The target was the ribosomal silencing factor RsfS from Bacteroidota.

Target sequence: MDKLIETIVSAIEDKKGKNIVSLDLSGFDGAICSHFVVCNADSTTQVCAIAAEIEEKVFEKLGEKVWRIEGQQNGVWVAMDYVDVVVHIFQTELRSFYKLEELWADAPLVKYEYEE

Starting minibinder sequence: MSKVEMLKEALKELDDAYFEAADAVKNNLKLKEEFARAIFMFIRIKDFLAKLLKEAEAAEASGLEDNQ

Here is the predicted structure of the unmutated complex.
């Protein structure tokens, strides 16, 4: 699990995704996935590039195929379902508009610094 | 109401439904899990409506007279 999240975060960083966080949901009774990974990018093209990089890198490094992807046609909000981890990639304005993270505000959160 | 305007209204209604559902589940962990699953369908519908909107906007730009 930690390897999956590390690989996802690395792919986001490679494509300059911003404000990368993970939310640990594993402490909630009956949780179906253990983590969300959330990031944003300023353009729909960059959002799609991040999603593509995640899919490629996770498959190359770990042999894991994404279960389900939605949103890649428009690139304003892409969700990638790896069963135990769900990745949410937003165009920047939509992250603040939908406020998805507020629903799990009490979950442990890790912030990631992207590499210069 | 033009096709473009109707599709923009449909996207707004979808966003409104998102916030109503989010508010309804915010204090219930099991319902939040169901909401998290439903987000994939929400995104799928949003993508489809956005595609239709782009097609409708292109049709207006090419000179079709639906509504000005």
């Amino acid at each position: 699990m930690d390897k999956l999240i590390e690989t996802i975060v690395s792919a986001i960083e490679d494509k300059k995704g911003k404000n990368i966080v993970s939310l640990d949901l594993s402490g909630f009774d009956g949780a179906i996935c253990s983590h969300f990974v959330v990031c944003n990018a300023d353009s729909t093209t960059q959002v799609c590039a991040i999603a593509a990089e995640i899919e490629e890198k996770v498959f190359e490094k770990l042999g894991e195929k994404v279960w389900r992807i939605e949103g890649q046609q428009n690139g304003v909000w892409v969700a990638m379902d790896y069963v135990d981890v769900v990745v949410h990639i937003f165009q920047t304005e939509l992250r603040s508009f939908y406020k998805l993270e507020e629903l799990w505000a009490d979950a442990p959160l890790v912030k990631y610094e992207y590499e210069e | 109401m033009s096709k473009v305007e109707m599709l923009k209204e449909a996207l707004k209604e979808l966003d409104d439904a998102y916030f109503e559902a989010a508010d309804a589940v915010k204090n219930n962990l099991k319902l939040k899990e169901e909401f998290a699953r439903a987000i994939f369908m929400f995104i799928r519908i949003k993508d489809f409506l956005a595609k239709l909107l782009k097609e409708a906007e292109a049709a207006e730009a090419s000179g079709l007279e639906d509504n000005q």

All structures and binding outcomes described here were predicted by a model, not measured.

## Candidate 1: K51->T

By the model's reckoning, the K51->T variant was a stronger binder than the starting design, which served as the first reference. On the binder's second helix, K51 had rested against target Q73. Threonine instead formed a hydrogen bond to target N74, and binder E33 gained one to the backbone of target I32. A short polar side chain may suit this loop because it loses less freedom than lysine when held in place. This candidate became the reference.

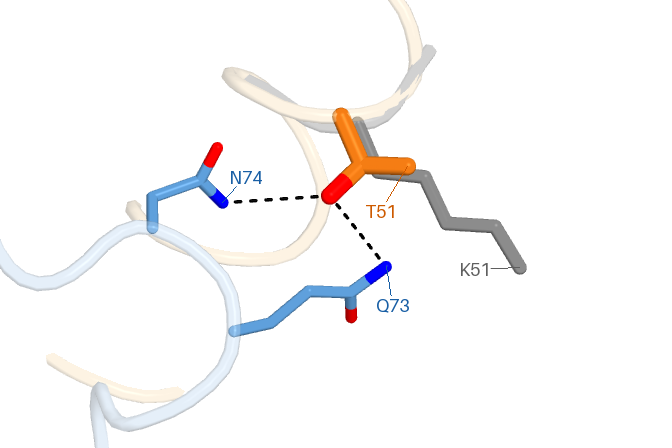
K51->T beside target Q73 and N74, with the old side chain in gray, the new one in orange and target residues in blue. Here and below, any dashes link polar atoms that lie close in one sampled model; only those that persist from model to model count as bonds in the text.

## Candidate 2: A22->Y, F42->H, R44->E

A22->Y, F42->H and R44->E, when placed in the reference, left predicted binding about where it was. Binder Y22 added a hydrogen bond to the backbone of target K99, while H42 kept contact with target W77 but lost Y98. Binder E44 turned a repulsion from target R68 into a salt bridge, but now faced a like charge in target E70. Gains and losses may have cancelled, and the reference stood.

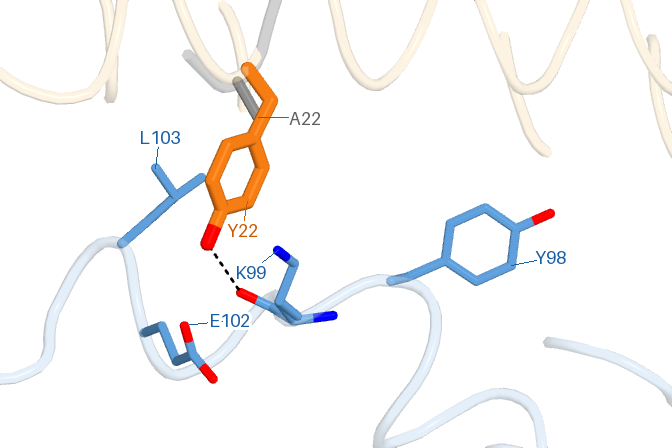
A22->Y with target Y98, K99, E102 and L103.

## Candidate 3: F40->I

With the reference as the baseline, F40->I kept computed affinity roughly level. On the second helix, F40 had covered target strand residues R68, E70, A79, M80, D81 and V86. Isoleucine no longer reached A79 or M80, which suggested that full coverage of this patch was dispensable. The edit was not kept.

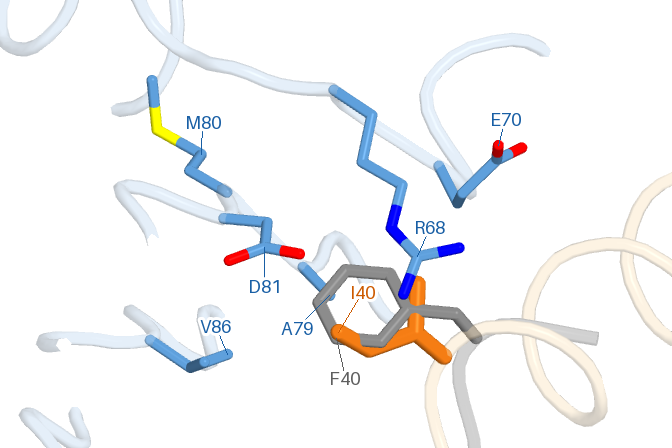
F40->I against target R68, E70, A79, M80, D81 and V86.

## Candidate 4: Y18->F, F35->N

Versus the reference, the variant with Y18->F and F35->N was predicted to be much the weaker binder. On the first helix, F18 still lay against target W77 and Y98 but had no hydroxyl to bond to the Y98 backbone. On the second, N35 gave up the nonpolar contact with target L103, and neighboring binder A36 lost target W104. Either edit could have been responsible, and both were dropped.

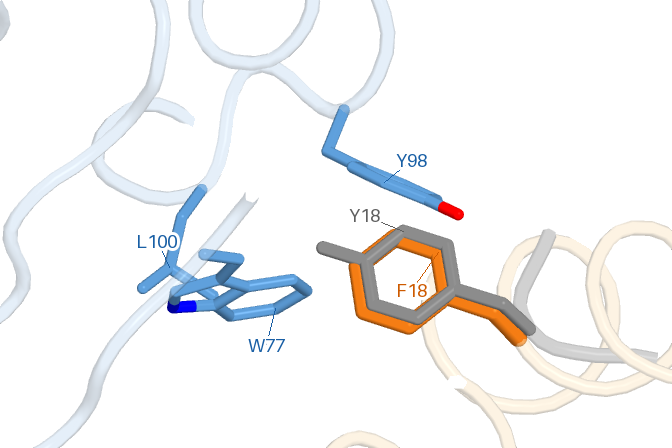
Y18->F with target W77, Y98 and L100.

## Candidate 5: Y18->T

For Y18->T, the prediction was greatly reduced binding. Threonine still touched target Y98 but lost both the backbone hydrogen bond and the contact with target W77. Binder F42 also parted from these two aromatic residues, so the tyrosine probably organized a cluster of rings that a small side chain could not support. The reference kept Y18.

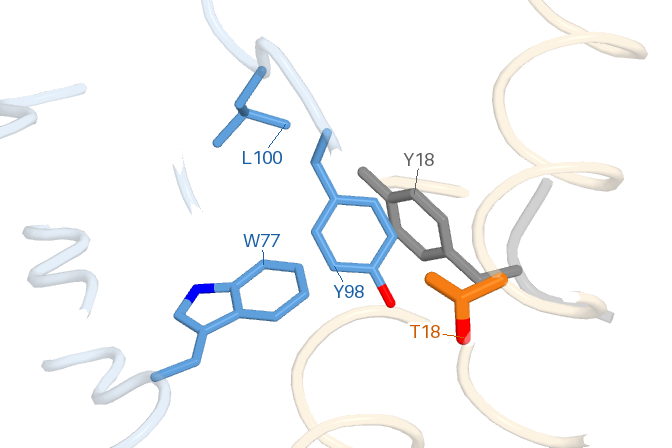
Y18->T beside target W77, Y98 and L100.

## Candidate 6: F35->E

The model rated the F35->E variant a far weaker binder than the reference. Binder F35 had leaned on target L103, but the variant could not be placed reliably, so its contacts were unknown. A charge would be costly to bury against leucine, and a need for nonpolar character would also fit the asparagine in candidate 4. F35 stayed.

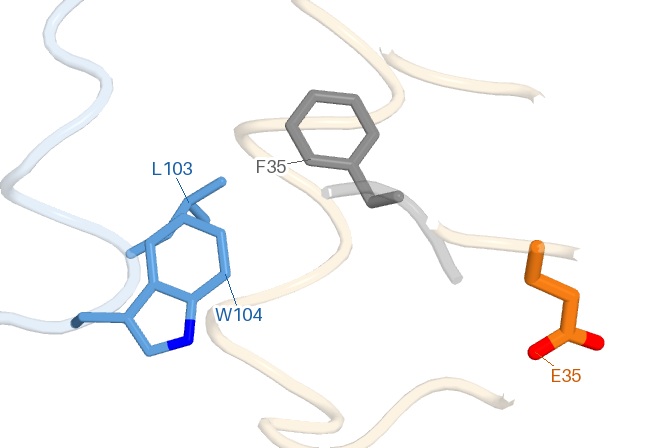
F35->E laid onto the reference pose, near target L103 and W104.

## Candidate 7: F19->L, R37->M

Introduced into the reference, F19->L and R37->M left modelled binding essentially unchanged. On the first helix, L19 held on to target F97 and exchanged Y98 for K99. Binder M37 met target I32 as arginine had, so that contact apparently needed no charge. Neither edit was carried forward.

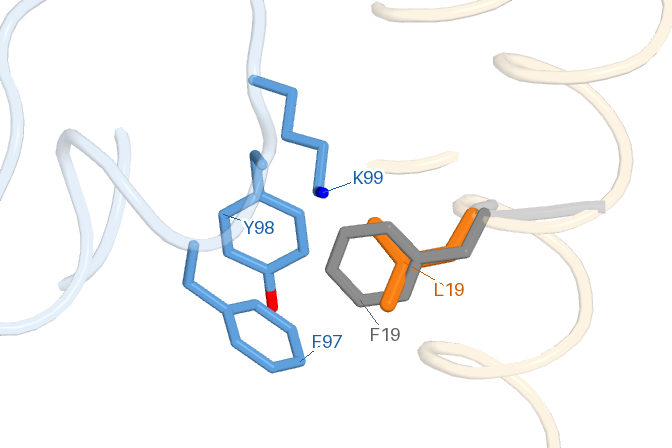
F19->L with target F97, Y98 and K99.

## Candidate 8: A22->Y, A36->T

Relative to the reference, A22->Y with A36->T raised predicted affinity. Binder A22 had touched only target L103, whereas tyrosine lay along K99 and L103 and hydrogen-bonded to the backbone of each. Binder T36 kept alanine's contact with target W104, added a hydrogen bond to it, and reached target I32 and F36.

Both larger side chains seemed to fill unused space while finding polar partners. Neither edit was tried alone, and Y22 had also appeared in the level result of candidate 2, so the gain belonged to the pair. This candidate became the reference.

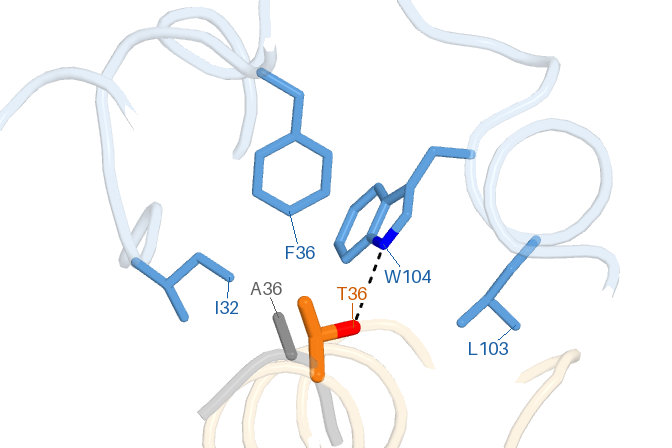
A36->T among target I32, F36, L103 and W104.

## Candidate 9: Y18->R, F40->W

Against the reference, the variant with Y18->R and F40->W was expected to bind far more weakly. Binder R18 only grazed target W77 and Y98, and nearby binder Y22 lost its hydrogen bonds to the target backbone. Binder W40 preserved the contacts of phenylalanine. Together with candidate 5, this made position 18 the likelier cause, without proving it. Both edits were discarded.

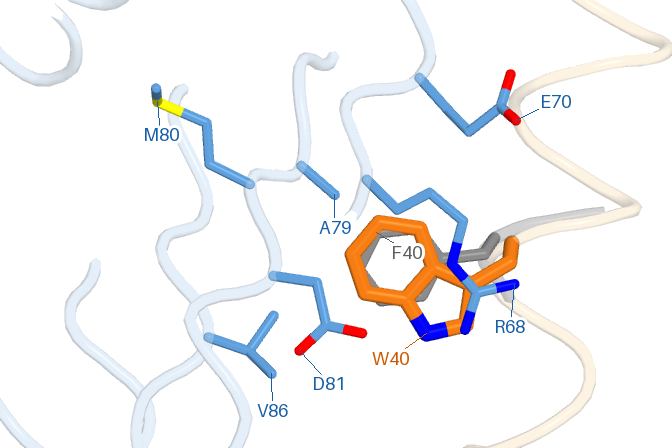
F40->W against target R68, E70, A79, M80, D81 and V86.

## Candidate 10: F19->M, F40->Q

The prediction for F19->M with F40->Q was no appreciable effect on binding. Binder M19 retained target F97 and Y98. Binder Q40 covered less of the strands but hydrogen-bonded to target R68 and D81, plausibly making up for lost packing on a patch rich in charges. The reference was unchanged.

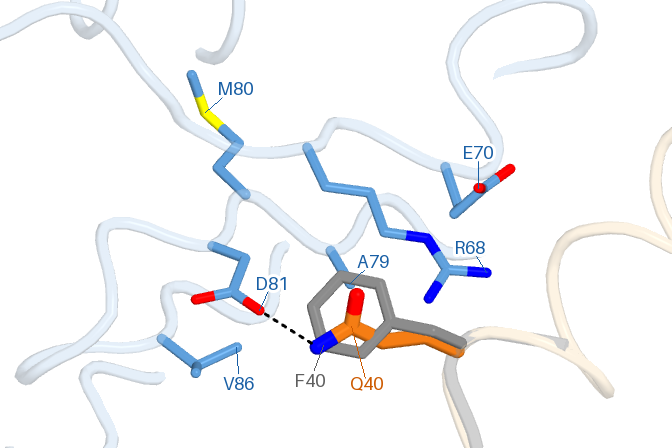
F40->Q with target residues including R68, E70 and D81.

## Candidate 11: K26->M, I43->F

By the model's estimate, K26->M with I43->F gave a much weaker binder than the reference. Binder position 26 scarcely reached target L103 with either side chain. On the second helix, F43 kept isoleucine's contacts with target E70 and W77 and added A79, but binder Y18 lost its contact with W77. The bulkier ring may have crowded the aromatic cluster, although it was not tested alone. Neither edit was kept.

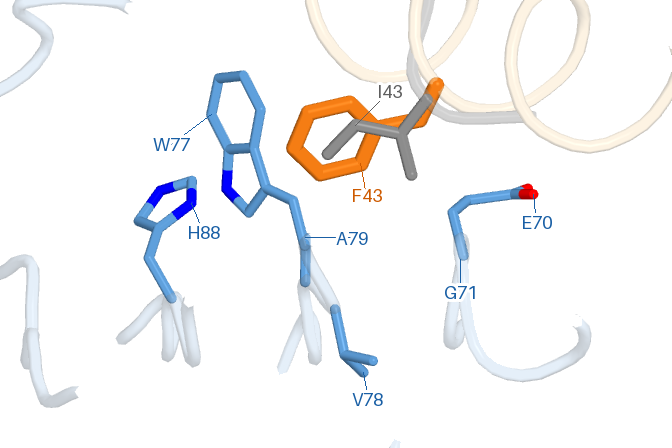
I43->F among target E70, W77, A79 and H88.

## Candidate 12: D15->F, K46->L

D15->F and K46->L, when placed in the reference, shifted predicted binding unfavorably. Binder D15 and K46, one from each helix, had both hydrogen-bonded to target Y98. Phenylalanine offered only packing, and leucine hardly reached it. The target tyrosine thus appeared to prefer polar partners, and the reference kept both original residues.

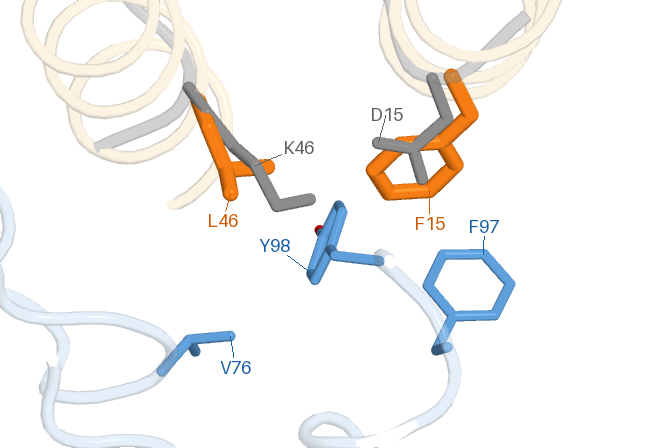
D15->F and K46->L around target V76, F97 and Y98.

## Candidate 13: F19->V, F40->L

Taking the reference as the baseline, F19->V with F40->L held computed affinity about steady. Binder V19 touched only target F97, and L40 lost target M80 and V86. Elsewhere, binder R37 gained a hydrogen bond to the backbone of target G30. Both edited positions again seemed tolerant of smaller side chains, but the edits were not adopted.

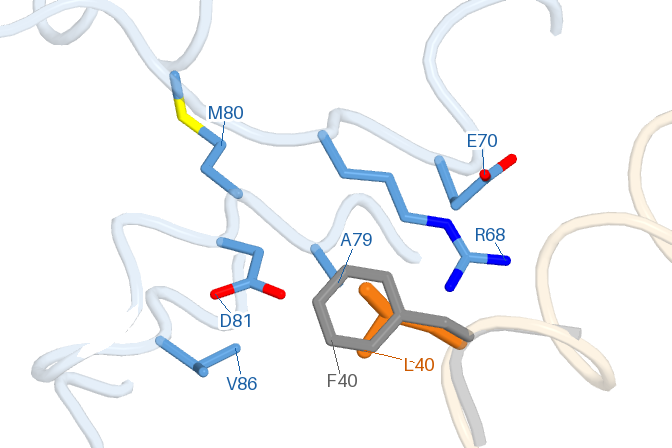
F40->L against target R68, E70, A79, M80, D81 and V86.

## Candidate 14: Y18->R, Y22->M, D47->I

Compared with the reference, the variant with Y18->R, Y22->M and D47->I was modelled as by far the weaker binder. No dependable complex emerged from which to read new contacts. All three original residues had made hydrogen bonds: Y18 to target Y98, Y22 to target K99 and L103, and D47 to the target loop at Q73 and N74. Removing those polar groups together was a plausible cause, and the candidate was set aside.

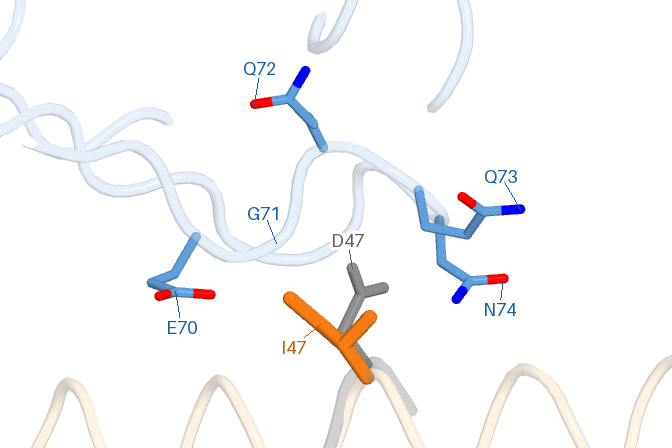
D47->I laid onto the reference pose, beside target G71, Q73 and N74.

## Candidate 15: F19->Y, I39->V

For F19->Y with I39->V, the model predicted reduced binding. Binder Y19 gained a hydrogen bond to the backbone of target F97 but lost Y98, while the smaller V39 still touched target W77. Leucine and valine at position 19 had also lost Y98 without evident cost, so the contacts did not explain the decline. The reference stood.

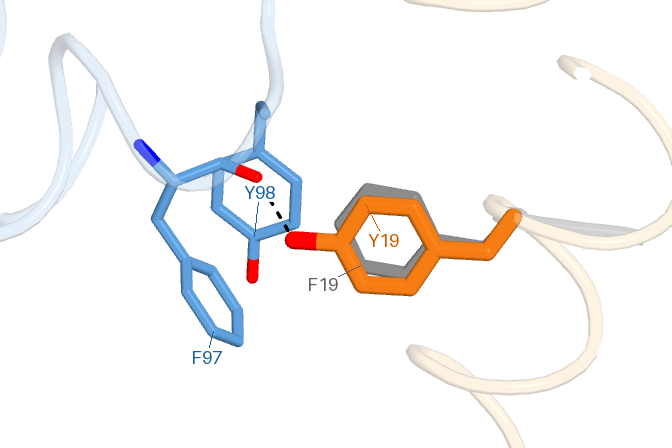
F19->Y beside target F97 and Y98.

## Candidate 16: F40->V, K46->W

In the model's assessment, the variant with F40->V and K46->W was about as good a binder as the reference. Binder V40 retained only target R68. Binder W46 settled against target V76 and preserved the hydrogen bond to target Y98, as an indole can and the leucine of candidate 12 could not. That bond may matter more than lysine's charge. Neither edit was retained.

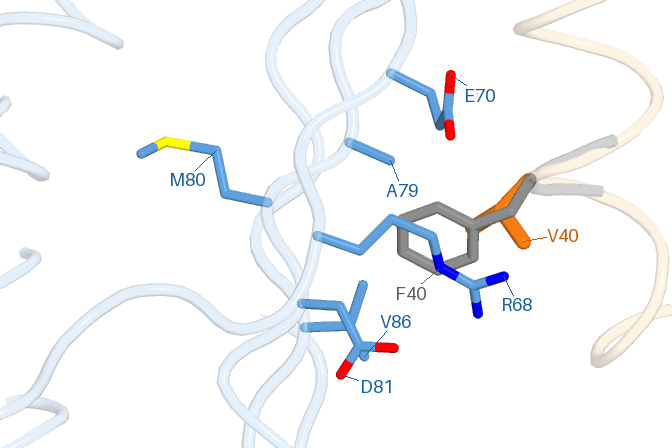
F40->V with target R68, E70, A79, M80, D81 and V86.

## Candidate 17: M41->D

Placed in the reference, M41->D left predicted binding much where it was. On the second helix, M41 had made no lasting contact with the target, while aspartate formed a salt bridge with target R68. The attraction may only have repaid the cost of stripping water from the charges. The edit was not taken forward.

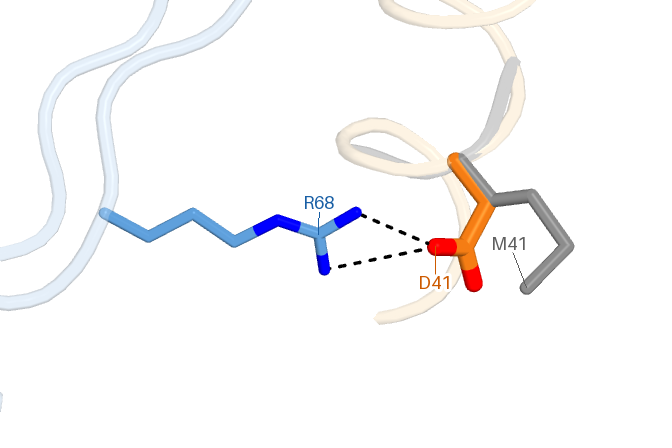
M41->D beside target R68.

## Candidate 18: Y18->I, I43->F, D47->K

From the baseline of the reference, Y18->I, I43->F and D47->K sharply lowered predicted affinity. The model found no trustworthy arrangement for this complex. In the reference, binder Y18 and I43 both touched target W77, and D47 gripped the target loop at Q73 and N74. Each position had featured in an earlier large decline, but their shares here could not be separated. The edits were dropped.

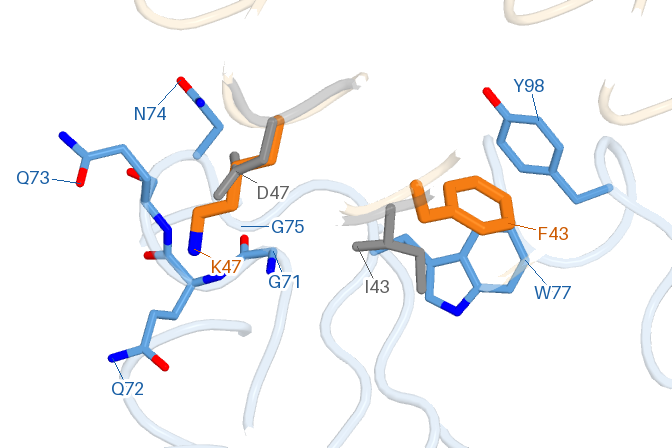
D47->K and I43->F laid onto the reference pose, near target G71, Q73, N74 and W77.

## Candidate 19: E9->Q, E33->N, A50->L

Versus the reference, the variant with E9->Q, E33->N and A50->L was predicted to be the stronger binder. Binder position 9 had no persistent target contact before or after. Binder E33 had rested on target G30, I32 and W104, whereas asparagine hydrogen-bonded to the backbone of target D29 and G30, and binder R37 also gained a bond to that of G30. Binder L50 kept alanine's contact with target N74 and extended to V76.

Better pairing with the loop backbone and added nonpolar contact could both have helped, though no edit was isolated. All three were kept.

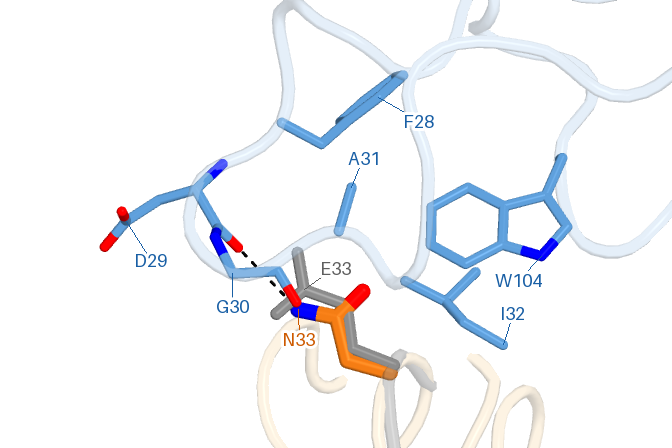
E33->N beside target D29, G30, I32 and W104.

## The resulting design

Candidate 19 was the best overall, and its predicted binding was far better than that of the start. It carried E9->Q, A22->Y, E33->N, A36->T, A50->L and K51->T, and its interface was modelled with confidence.

Final sequence: MSKVEMLKQALKELDDAYFEAYDAVKNNLKLKNEFTRAIFMFIRIKDFLLTLLKEAEAAEASGLEDNQ

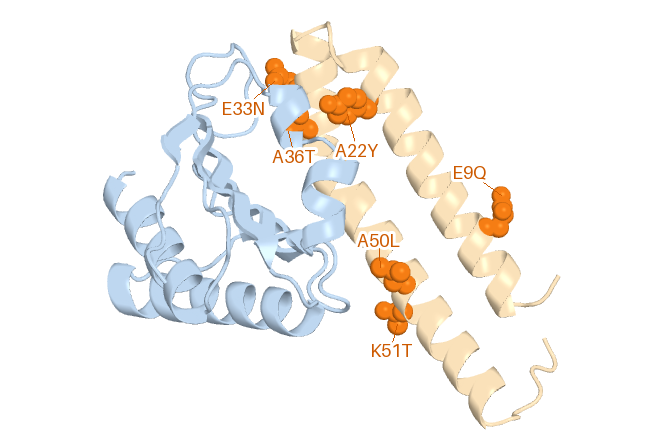
The final complex, with the target in pale blue, the binder in pale orange and side chains that differ from the start as orange spheres.

## What the predictions favored

The predictions favored an aromatic and nonpolar core against target W77, Y98 and L103. Single edits gave the clearest support to binder Y18, with its ring and hydroxyl, and to the hydrophobic F35. Binder I39, F42 and I43 completed the packing around target W77.

Around that core, the preferred designs offered hydrogen bonds: binder D15 and K46 to target Y98, D47 and T51 to target N74, T36 to target W104, and Y22 and N33 to the target backbone. They also placed a leucine at binder position 50 against target V76. Of these, only T51 was tested alone. Binder position 40 accepted varied side chains despite its broad contact, and position 19 tolerated leucine, methionine and valine in combination with other edits.

The predictions argued most strongly against replacing binder Y18 or making position 35 polar. Combined edits also counselled against resizing I39 or I43 and against removing hydrogen-bonding groups at positions 15, 46 and 47. New salt bridges to target R68 brought no evident gain in predicted binding.